User: The target is a bacterial DUF433 domain-containing protein, and the binder is an antibody Fv. What site does the antibody face?

Target sequence: MVDWRQHFTRDPNVCHGQLCAKGTRVLITNILDSLAEGATRDEILASYPSLRVEHVEAAMCYAAELAREESILPVTDL

Starting antibody: VH: QVQLVQSGAEVKKPGESVKVSCKASGYTSDDDVYHWVRQAPGQGLEWMGWIILYSLSTQYNEKFKGRVTITADKSTSTAYMELSSLRSEDTAVYYCARRYADDEYWGQGTTVTVSS VL: DIQMTQSPSSLSASVGDRVTITCKASQNVRDDLAWYQQKPGKAPKLLISSATYLQSGVPSRFSGSGSGTDFTLTISSLQPEDFATYFCQQQTPYSFTFGQGTKVEIK

Predicted starting complex, target first:
Amino acid sequence: MVDWRQHFTRDPNVCHGQLCAKGTRVLITNILDSLAEGATRDEILASYPSLRVEHVEAAMCYAAELAREESILPVTDL
Amino acid sequence: QVQLVQSGAEVKKPGESVKVSCKASGYTSDDDVYHWVRQAPGQGLEWMGWIILYSLSTQYNEKFKGRVTITADKSTSTAYMELSSLRSEDTAVYYCARRYADDEYWGQGTTVTVSS
Amino acid sequence: DIQMTQSPSSLSASVGDRVTITCKASQNVRDDLAWYQQKPGKAPKLLISSATYLQSGVPSRFSGSGSGTDFTLTISSLQPEDFATYFCQQQTPYSFTFGQGTKVEIK
Repeated sequence: MVDWRQHFTRDPNVCHGQLCAKGTRVLITNILDSLAEGATRDEILASYPSLRVEHVEAAMCYAAELAREESILPVTDL
Repeated sequence: QVQLVQSGAEVKKPGESVKVSCKASGYTSDDDVYHWVRQAPGQGLEWMGWIILYSLSTQYNEKFKGRVTITADKSTSTAYMELSSLRSEDTAVYYCARRYADDEYWGQGTTVTVSS
Repeated sequence: DIQMTQSPSSLSASVGDRVTITCKASQNVRDDLAWYQQKPGKAPKLLISSATYLQSGVPSRFSGSGSGTDFTLTISSLQPEDFATYFCQQQTPYSFTFGQGTKVEIK
């Protein structure tokens, strides 16, 4: 798994303390939201020209790590 | 320091096709994305599509899908836009634009006139 | 497709006036919005990216605000070189829709 920590920054002066792609003003949540909406990597790179391929790959690795670290939350039964 | 130079003006008849080129010079990257935008006389801006160099993937505005083809040649750092089945309504200035990091570069525009 | 509606379509103003142009998206575009300035016979010039980020070399009298569906470009004190047409553009990964433009004319 790519070490996503090398590709992110959390600078209160850039992103108000939220995670951004390093060297950019693009929020990691914008990358992840775009992926969730069905955007391809190339479509994301076209929309966020300061991004590099590594940023998008790192965002996916970060999300995968978050999913591994969280407790399994029960789906509410109906 | 990136410069975009487009091919010269074109005069076409209805039903013909036009292919406009956009050559980049200076620093370039395979991550770079070229956009094509047109502007009819006295009208607003209309996005046509983009191409990304490293994969040559494209996305087109649905209005032009089926008539527009965007290609690129990495070896010459040149992007191309071809518009087929031209109509008088396609008379416009056609721009290429490239984004790099926080910068955006535009070509000088190519006037395409479609007249009978 | 995401529709972008600018208001007003044109306005007349004097040097020194505060000018406000709005742009409304038909659906949520987050902060993926740009503002462009275009003078006759010239290519558009990017002023603001990501709704609020002022581009290098753009005067500080220009500012952008908003997120989601409602966005505003403000010129705090209009200068003679600011008479131009202004466009918003949504830049989400699906498409890149421009607003119809706002022409700022001298009064």

Expert: The site combines helical target residues, including acidic E37, D42 and E43 and the L45, A46, S47 stretch, with loop residues such as R25, Y48, P49 and R52. All structures and outcomes here come from computation rather than experiment. Numbering runs sequentially along each chain, without an antibody numbering scheme. Each design is compared with its parent, the best design so far.

User: What does light-chain F96S do?

Expert: It is predicted to be damaging. In the parent, this CDR-L3 phenylalanine rests against target A46 and S47. The variant cannot be placed reliably, but serine is probably too small to cover that surface. F96 stays.

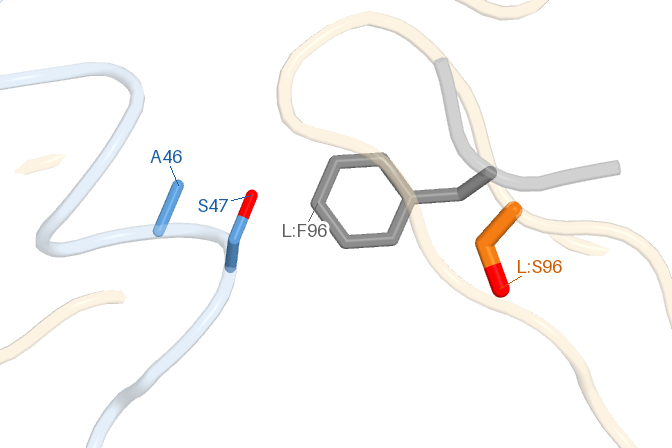
Light-chain F96S beside target A46 and S47, with the old side chain gray, the new one orange and target residues blue. Dashes in these pictures mark polar contacts in a single prediction; some don't hold up in repeat predictions, and the text doesn't count them.

User: What about heavy-chain I52S with light-chain Y53E?

Expert: This design is predicted to bind worse and is set aside. The CDR-H2 isoleucine lies against target D42 and L45, and the CDR-L2 tyrosine against target R25. No dependable binding arrangement emerges for the variant. Lost packing is plausible at either position.

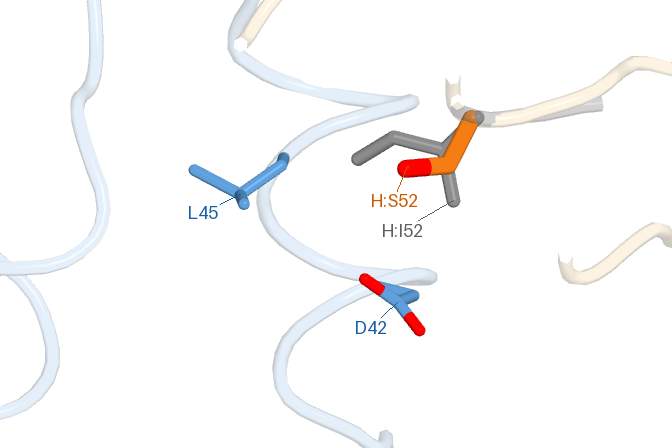
Heavy-chain I52S with target D42 and L45.

User: And heavy-chain I52T with heavy-chain S55D?

Expert: The pair is predicted to be severely damaging, so the parent stands. S55, also in CDR-H2, hydrogen-bonds to target D42 in the parent. The new geometry is uncertain, but aspartate could repel that carboxylate, while threonine offers target L45 less nonpolar surface than isoleucine.

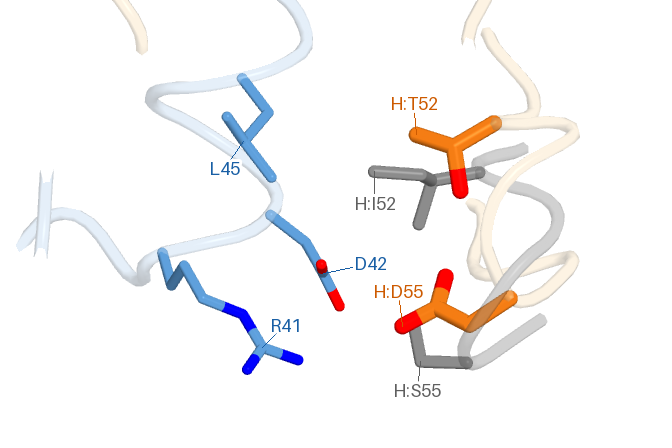
Heavy-chain I52T and S55D near target R41, D42 and L45.

User: How do light-chain T92F and P93F fare together?

Expert: They are predicted to be damaging, and neither is kept. In the parent's CDR-L3, T92 makes a backbone hydrogen bond to target S47, and P93 nestles among target A39, E43, I44 and S47. The phenyl rings may crowd this region or reshape the loop, though the variant's placement is too uncertain to tell.

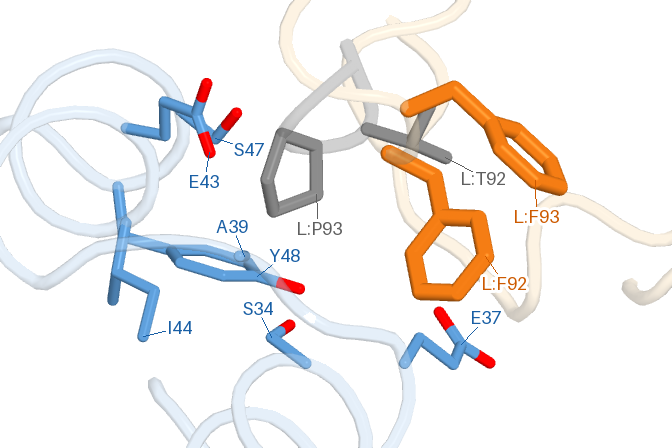
Light-chain T92F and P93F, overlaid on the parent's pose, near target A39, E43, I44 and S47.

User: What happens with heavy-chain A101D?

Expert: It is predicted to be advantageous. The CDR-H3 alanine only grazes target P49, S50 and R52, whereas the aspartate's backbone hydrogen-bonds to the backbone of P49. Since that bond does not use the side chain, aspartate may help by positioning the loop, perhaps drawn toward the positive target R52. This design becomes the parent.

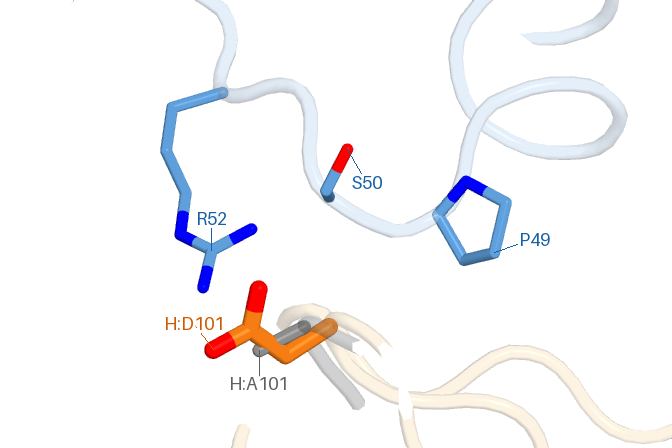
Heavy-chain A101D beside target P49, S50 and R52.

User: What about heavy-chain S57N with light-chain R30H?

Expert: This design is predicted to bind worse and is dropped. Asparagine preserves serine's hydrogen bond from CDR-H2 to target D42. In CDR-L1, histidine gives up arginine's salt bridge to target E37 and finds no lasting partner. Light-chain Y94 also loses its hold on E37, and light-chain P93 leaves target I44. That points toward R30H, although the changes are not separated.

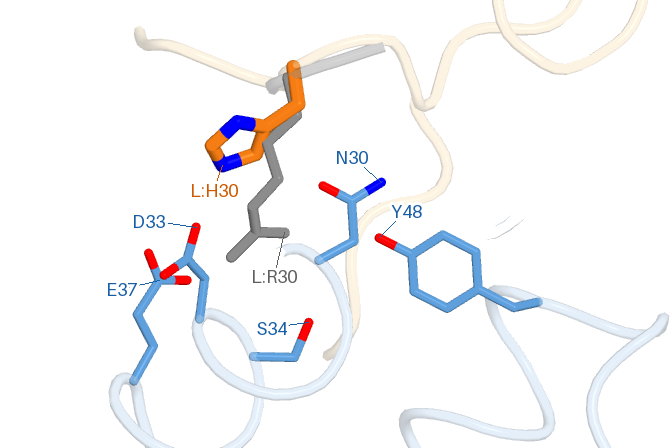
Light-chain R30H near target S34, E37 and Y48.

User: And light-chain P93T?

Expert: It is predicted to bind far worse, so proline stays. The variant has no trustworthy pose. Proline's compact ring probably both fits the patch around target A39, E43, I44 and S47 and restrains the CDR-L3 backbone, a combination that neither threonine nor phenylalanine offers.

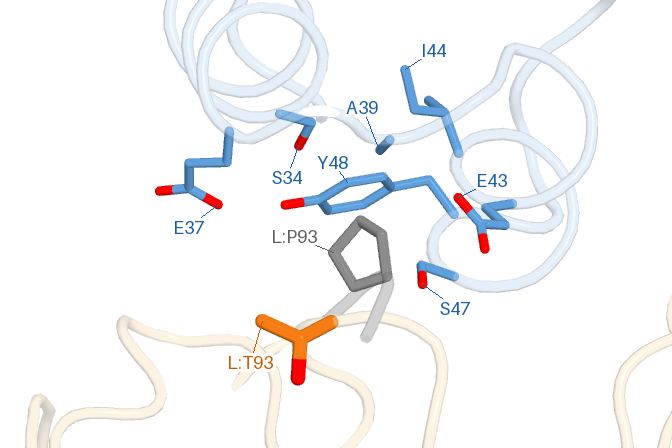
Light-chain P93T among target A39, E43, I44 and S47.

User: How does heavy-chain D31E with light-chain D31H compare?

Expert: The pair is predicted to be advantageous. In CDR-H1, glutamate keeps aspartate's packing and salt bridge with target R52. In CDR-L1, histidine loses the hydrogen bond to target N30 and gains nothing steady. These contacts do not explain the improvement. Both changes carry forward, alongside heavy-chain A101D.

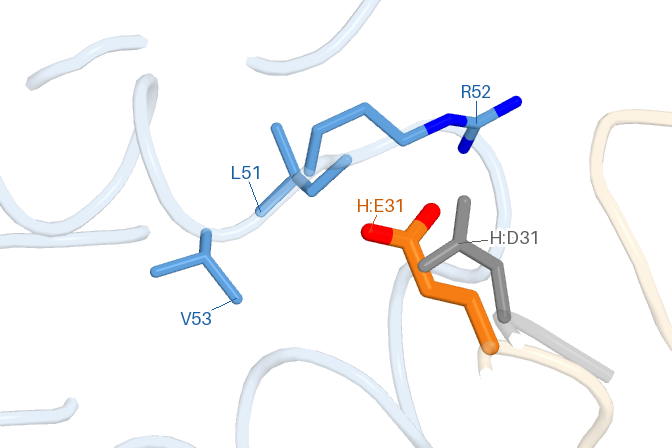
Heavy-chain D31E with target L51, R52 and V53.

User: What do heavy-chain D102L and light-chain Y94L do?

Expert: They are predicted to be tolerated, ranking about level with the parent, which is retained. D102 in CDR-H3 forms a salt bridge with target R25, while Y94 in CDR-L3 touches target E37 and A39 and hydrogen-bonds to their backbone. Neither leucine stays in contact. Those polar interactions may add little overall, perhaps because water can satisfy the same groups.

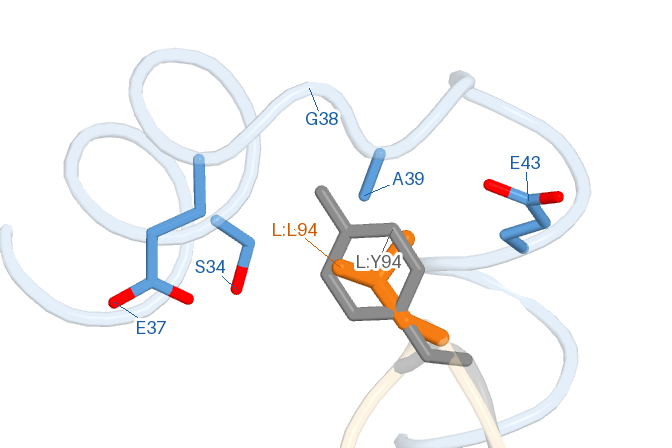
Light-chain Y94L near target E37, G38 and A39.

User: What about light-chain Q91N?

Expert: This change is predicted to be damaging and is not adopted. Asparagine keeps the CDR-L3 backbone hydrogen bond to target S47 and adds a bond to that residue's backbone. However, heavy-chain Y100 loses contact with target R52, and heavy-chain D101 loses its bond to target P49. The shorter side chain may shift how the antibody sits, gaining locally at the expense of CDR-H3.

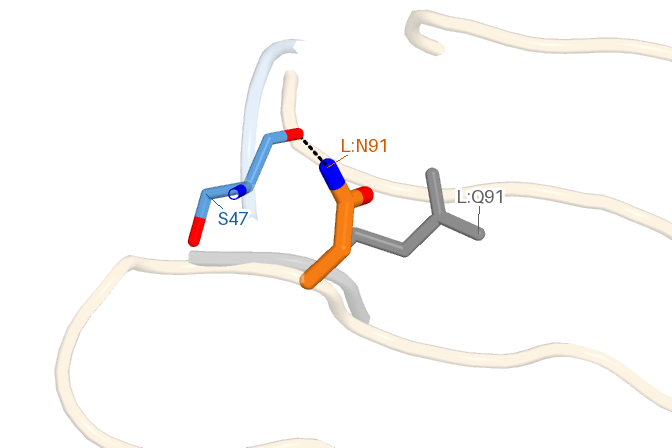
Light-chain Q91N beside target S47.

User: And heavy-chain S57K with light-chain R30N?

Expert: This design is predicted to bind far worse, leaving the parent in place. There, S57 hydrogen-bonds to target D42, and R30 pairs with target E37 while bonding to S34 and Y48. The variant's contacts cannot be read reliably. Asparagine lacks arginine's reach and charge, and lysine may be too long despite complementing D42, so either could be responsible.

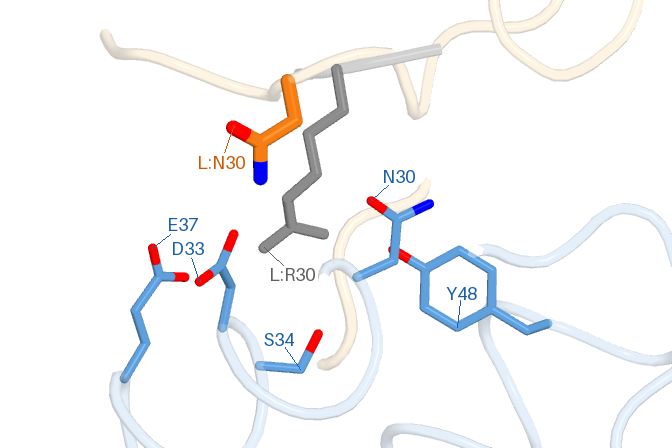
Light-chain R30N near target S34, E37 and Y48.

User: How does light-chain T92I fare?

Expert: It is predicted to be damaging, so threonine remains. The backbone hydrogen bond to target S47 gives way to a glancing touch, and light-chain Y94 stops resting on target E37. Isoleucine has the same backbone groups, which suggests that a larger, nonpolar side chain disturbs how the loop presents them.

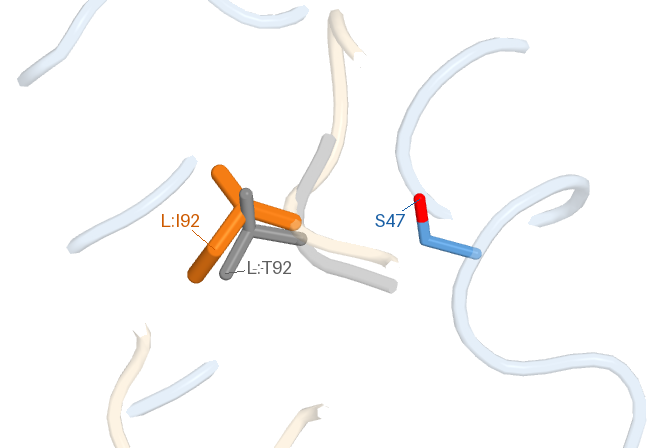
Light-chain T92I beside target S47.

User: What about heavy-chain Q59M with light-chain F96L?

Expert: Together they are predicted to be severely damaging, and both are discarded. Methionine in CDR-H2 still touches target E43 but lacks glutamine's hydrogen bond to it. Leucine loses phenylalanine's contact with target S47. Light-chain R30 also loses its bond to target Y48, and light-chain P93 its packing against target A39. A carboxylate deprived of its partner and looser packing could both contribute.

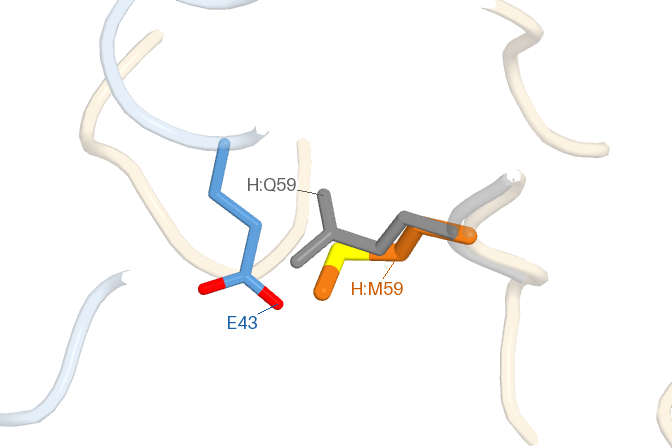
Heavy-chain Q59M with target E43.

User: What happens with heavy-chain V33A and S55L?

Expert: The design is predicted to bind far worse and is not carried forward. In the parent, V33 in CDR-H1 meets target A46, and S55 bonds to target D42. Alanine may leave a gap, and leucine has no hydroxyl to offer, but without a dependable structure or separate changes the cause stays open.

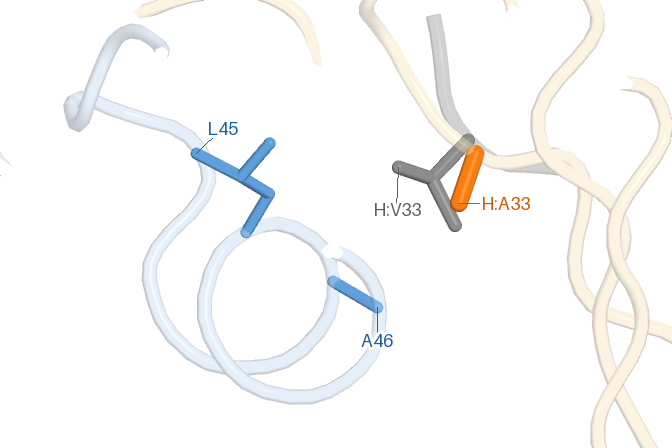
Heavy-chain V33A, overlaid on the parent's pose, near target L45 and A46.

User: And heavy-chain S55F alone?

Expert: It is predicted to be tolerated, with no clear gain, so serine stays. Phenylalanine trades the hydrogen bond to target D42 for packing against target R41, D42 and V53. Meanwhile, heavy-chain I52 loses target L45 and heavy-chain Y54 loses target V53, so gains and losses may cancel. The hydroxyl thus seems replaceable, which casts some suspicion on V33A in the previous design.

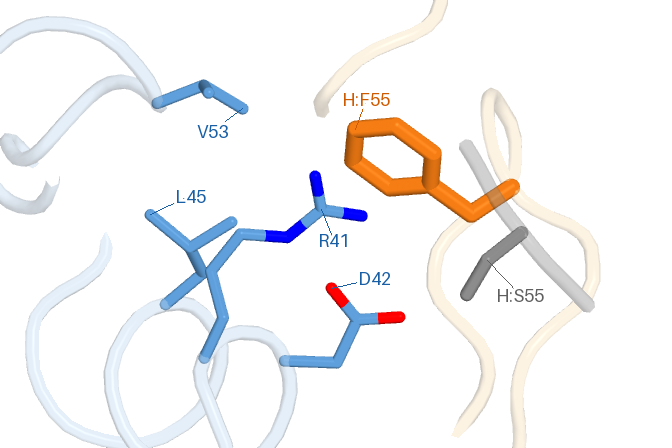
Heavy-chain S55F among target R41, D42, L45 and V53.

User: How does heavy-chain I52F with light-chain D32L compare?

Expert: This design is predicted to bind better and becomes the parent. Phenylalanine keeps isoleucine's contacts with target D42 and L45 and also reaches V53. Leucine in CDR-L1 still lies against target Y48, without aspartate's hydrogen bond. Target R52 loses its salt bridge with heavy-chain E31 and its hydrogen bond with heavy-chain Y100, and light-chain R30 no longer bonds to Y48. Better nonpolar packing may outweigh these losses, though neither change can be credited alone.

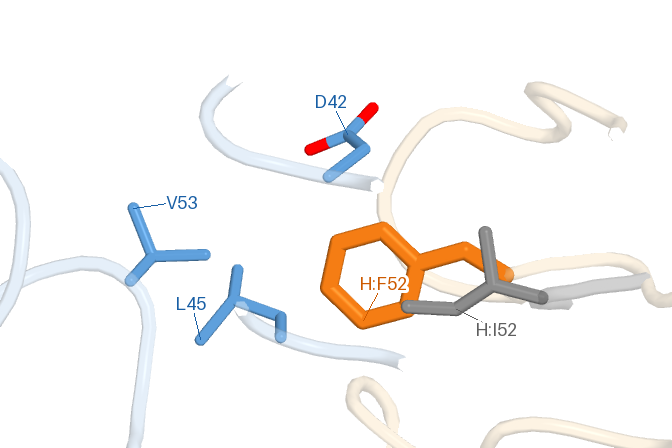
Heavy-chain I52F with target D42, L45 and V53.

User: Which design ranks highest overall?

Expert: The one combining heavy-chain D31E, I52F and A101D with light-chain D31H and D32L. It is predicted to bind far better than the starting antibody, with moderate confidence in the modelled interface. In that model, heavy-chain D101 forms a salt bridge with target R52, and heavy-chain E31 bonds to the backbone of target V53.

Its sequence: VH: QVQLVQSGAEVKKPGESVKVSCKASGYTSDEDVYHWVRQAPGQGLEWMGWIFLYSLSTQYNEKFKGRVTITADKSTSTAYMELSSLRSEDTAVYYCARRYDDDEYWGQGTTVTVSS VL: DIQMTQSPSSLSASVGDRVTITCKASQNVRHLLAWYQQKPGKAPKLLISSATYLQSGVPSRFSGSGSGTDFTLTISSLQPEDFATYFCQQQTPYSFTFGQGTKVEIK

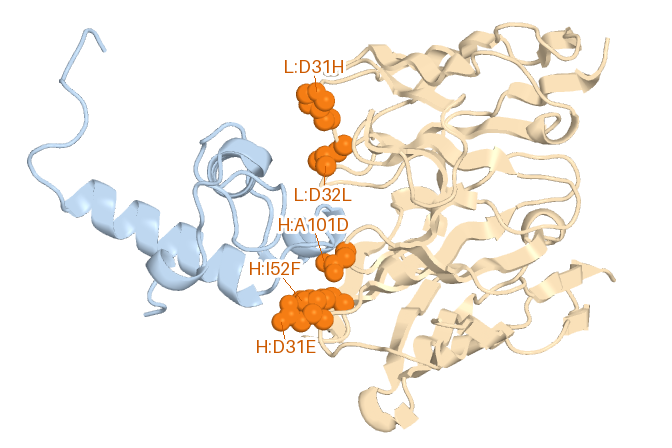
The whole complex, with the target pale blue, the antibody pale orange and side chains that differ from the start as orange spheres.

User: What does this target want from a binder?

Expert: The predictions favor a close fit around target A46 and S47, supplied by light-chain Q91, T92, P93 and aromatic F96, and probably heavy-chain V33. The acidic target residues appear to suit a long, positive light-chain R30 at E37 and neutral hydrogen-bond donors, heavy-chain S57 and Q59, at D42 and E43. Aspartate is favored at heavy-chain 101, near target P49 and R52. Hydrophobic heavy-chain F52 and light-chain L32 are favored as a pair, as are heavy-chain E31 and light-chain H31.

There is some latitude at heavy-chain 55 and 102 and light-chain 94. The predictions argue against replacing light-chain P93, shrinking F96, shortening Q91 or enlarging T92. On the weaker evidence of paired changes, they also discourage small polar residues at heavy-chain 52, a negative charge beside target D42, and giving up the light-chain arginine that reaches target E37.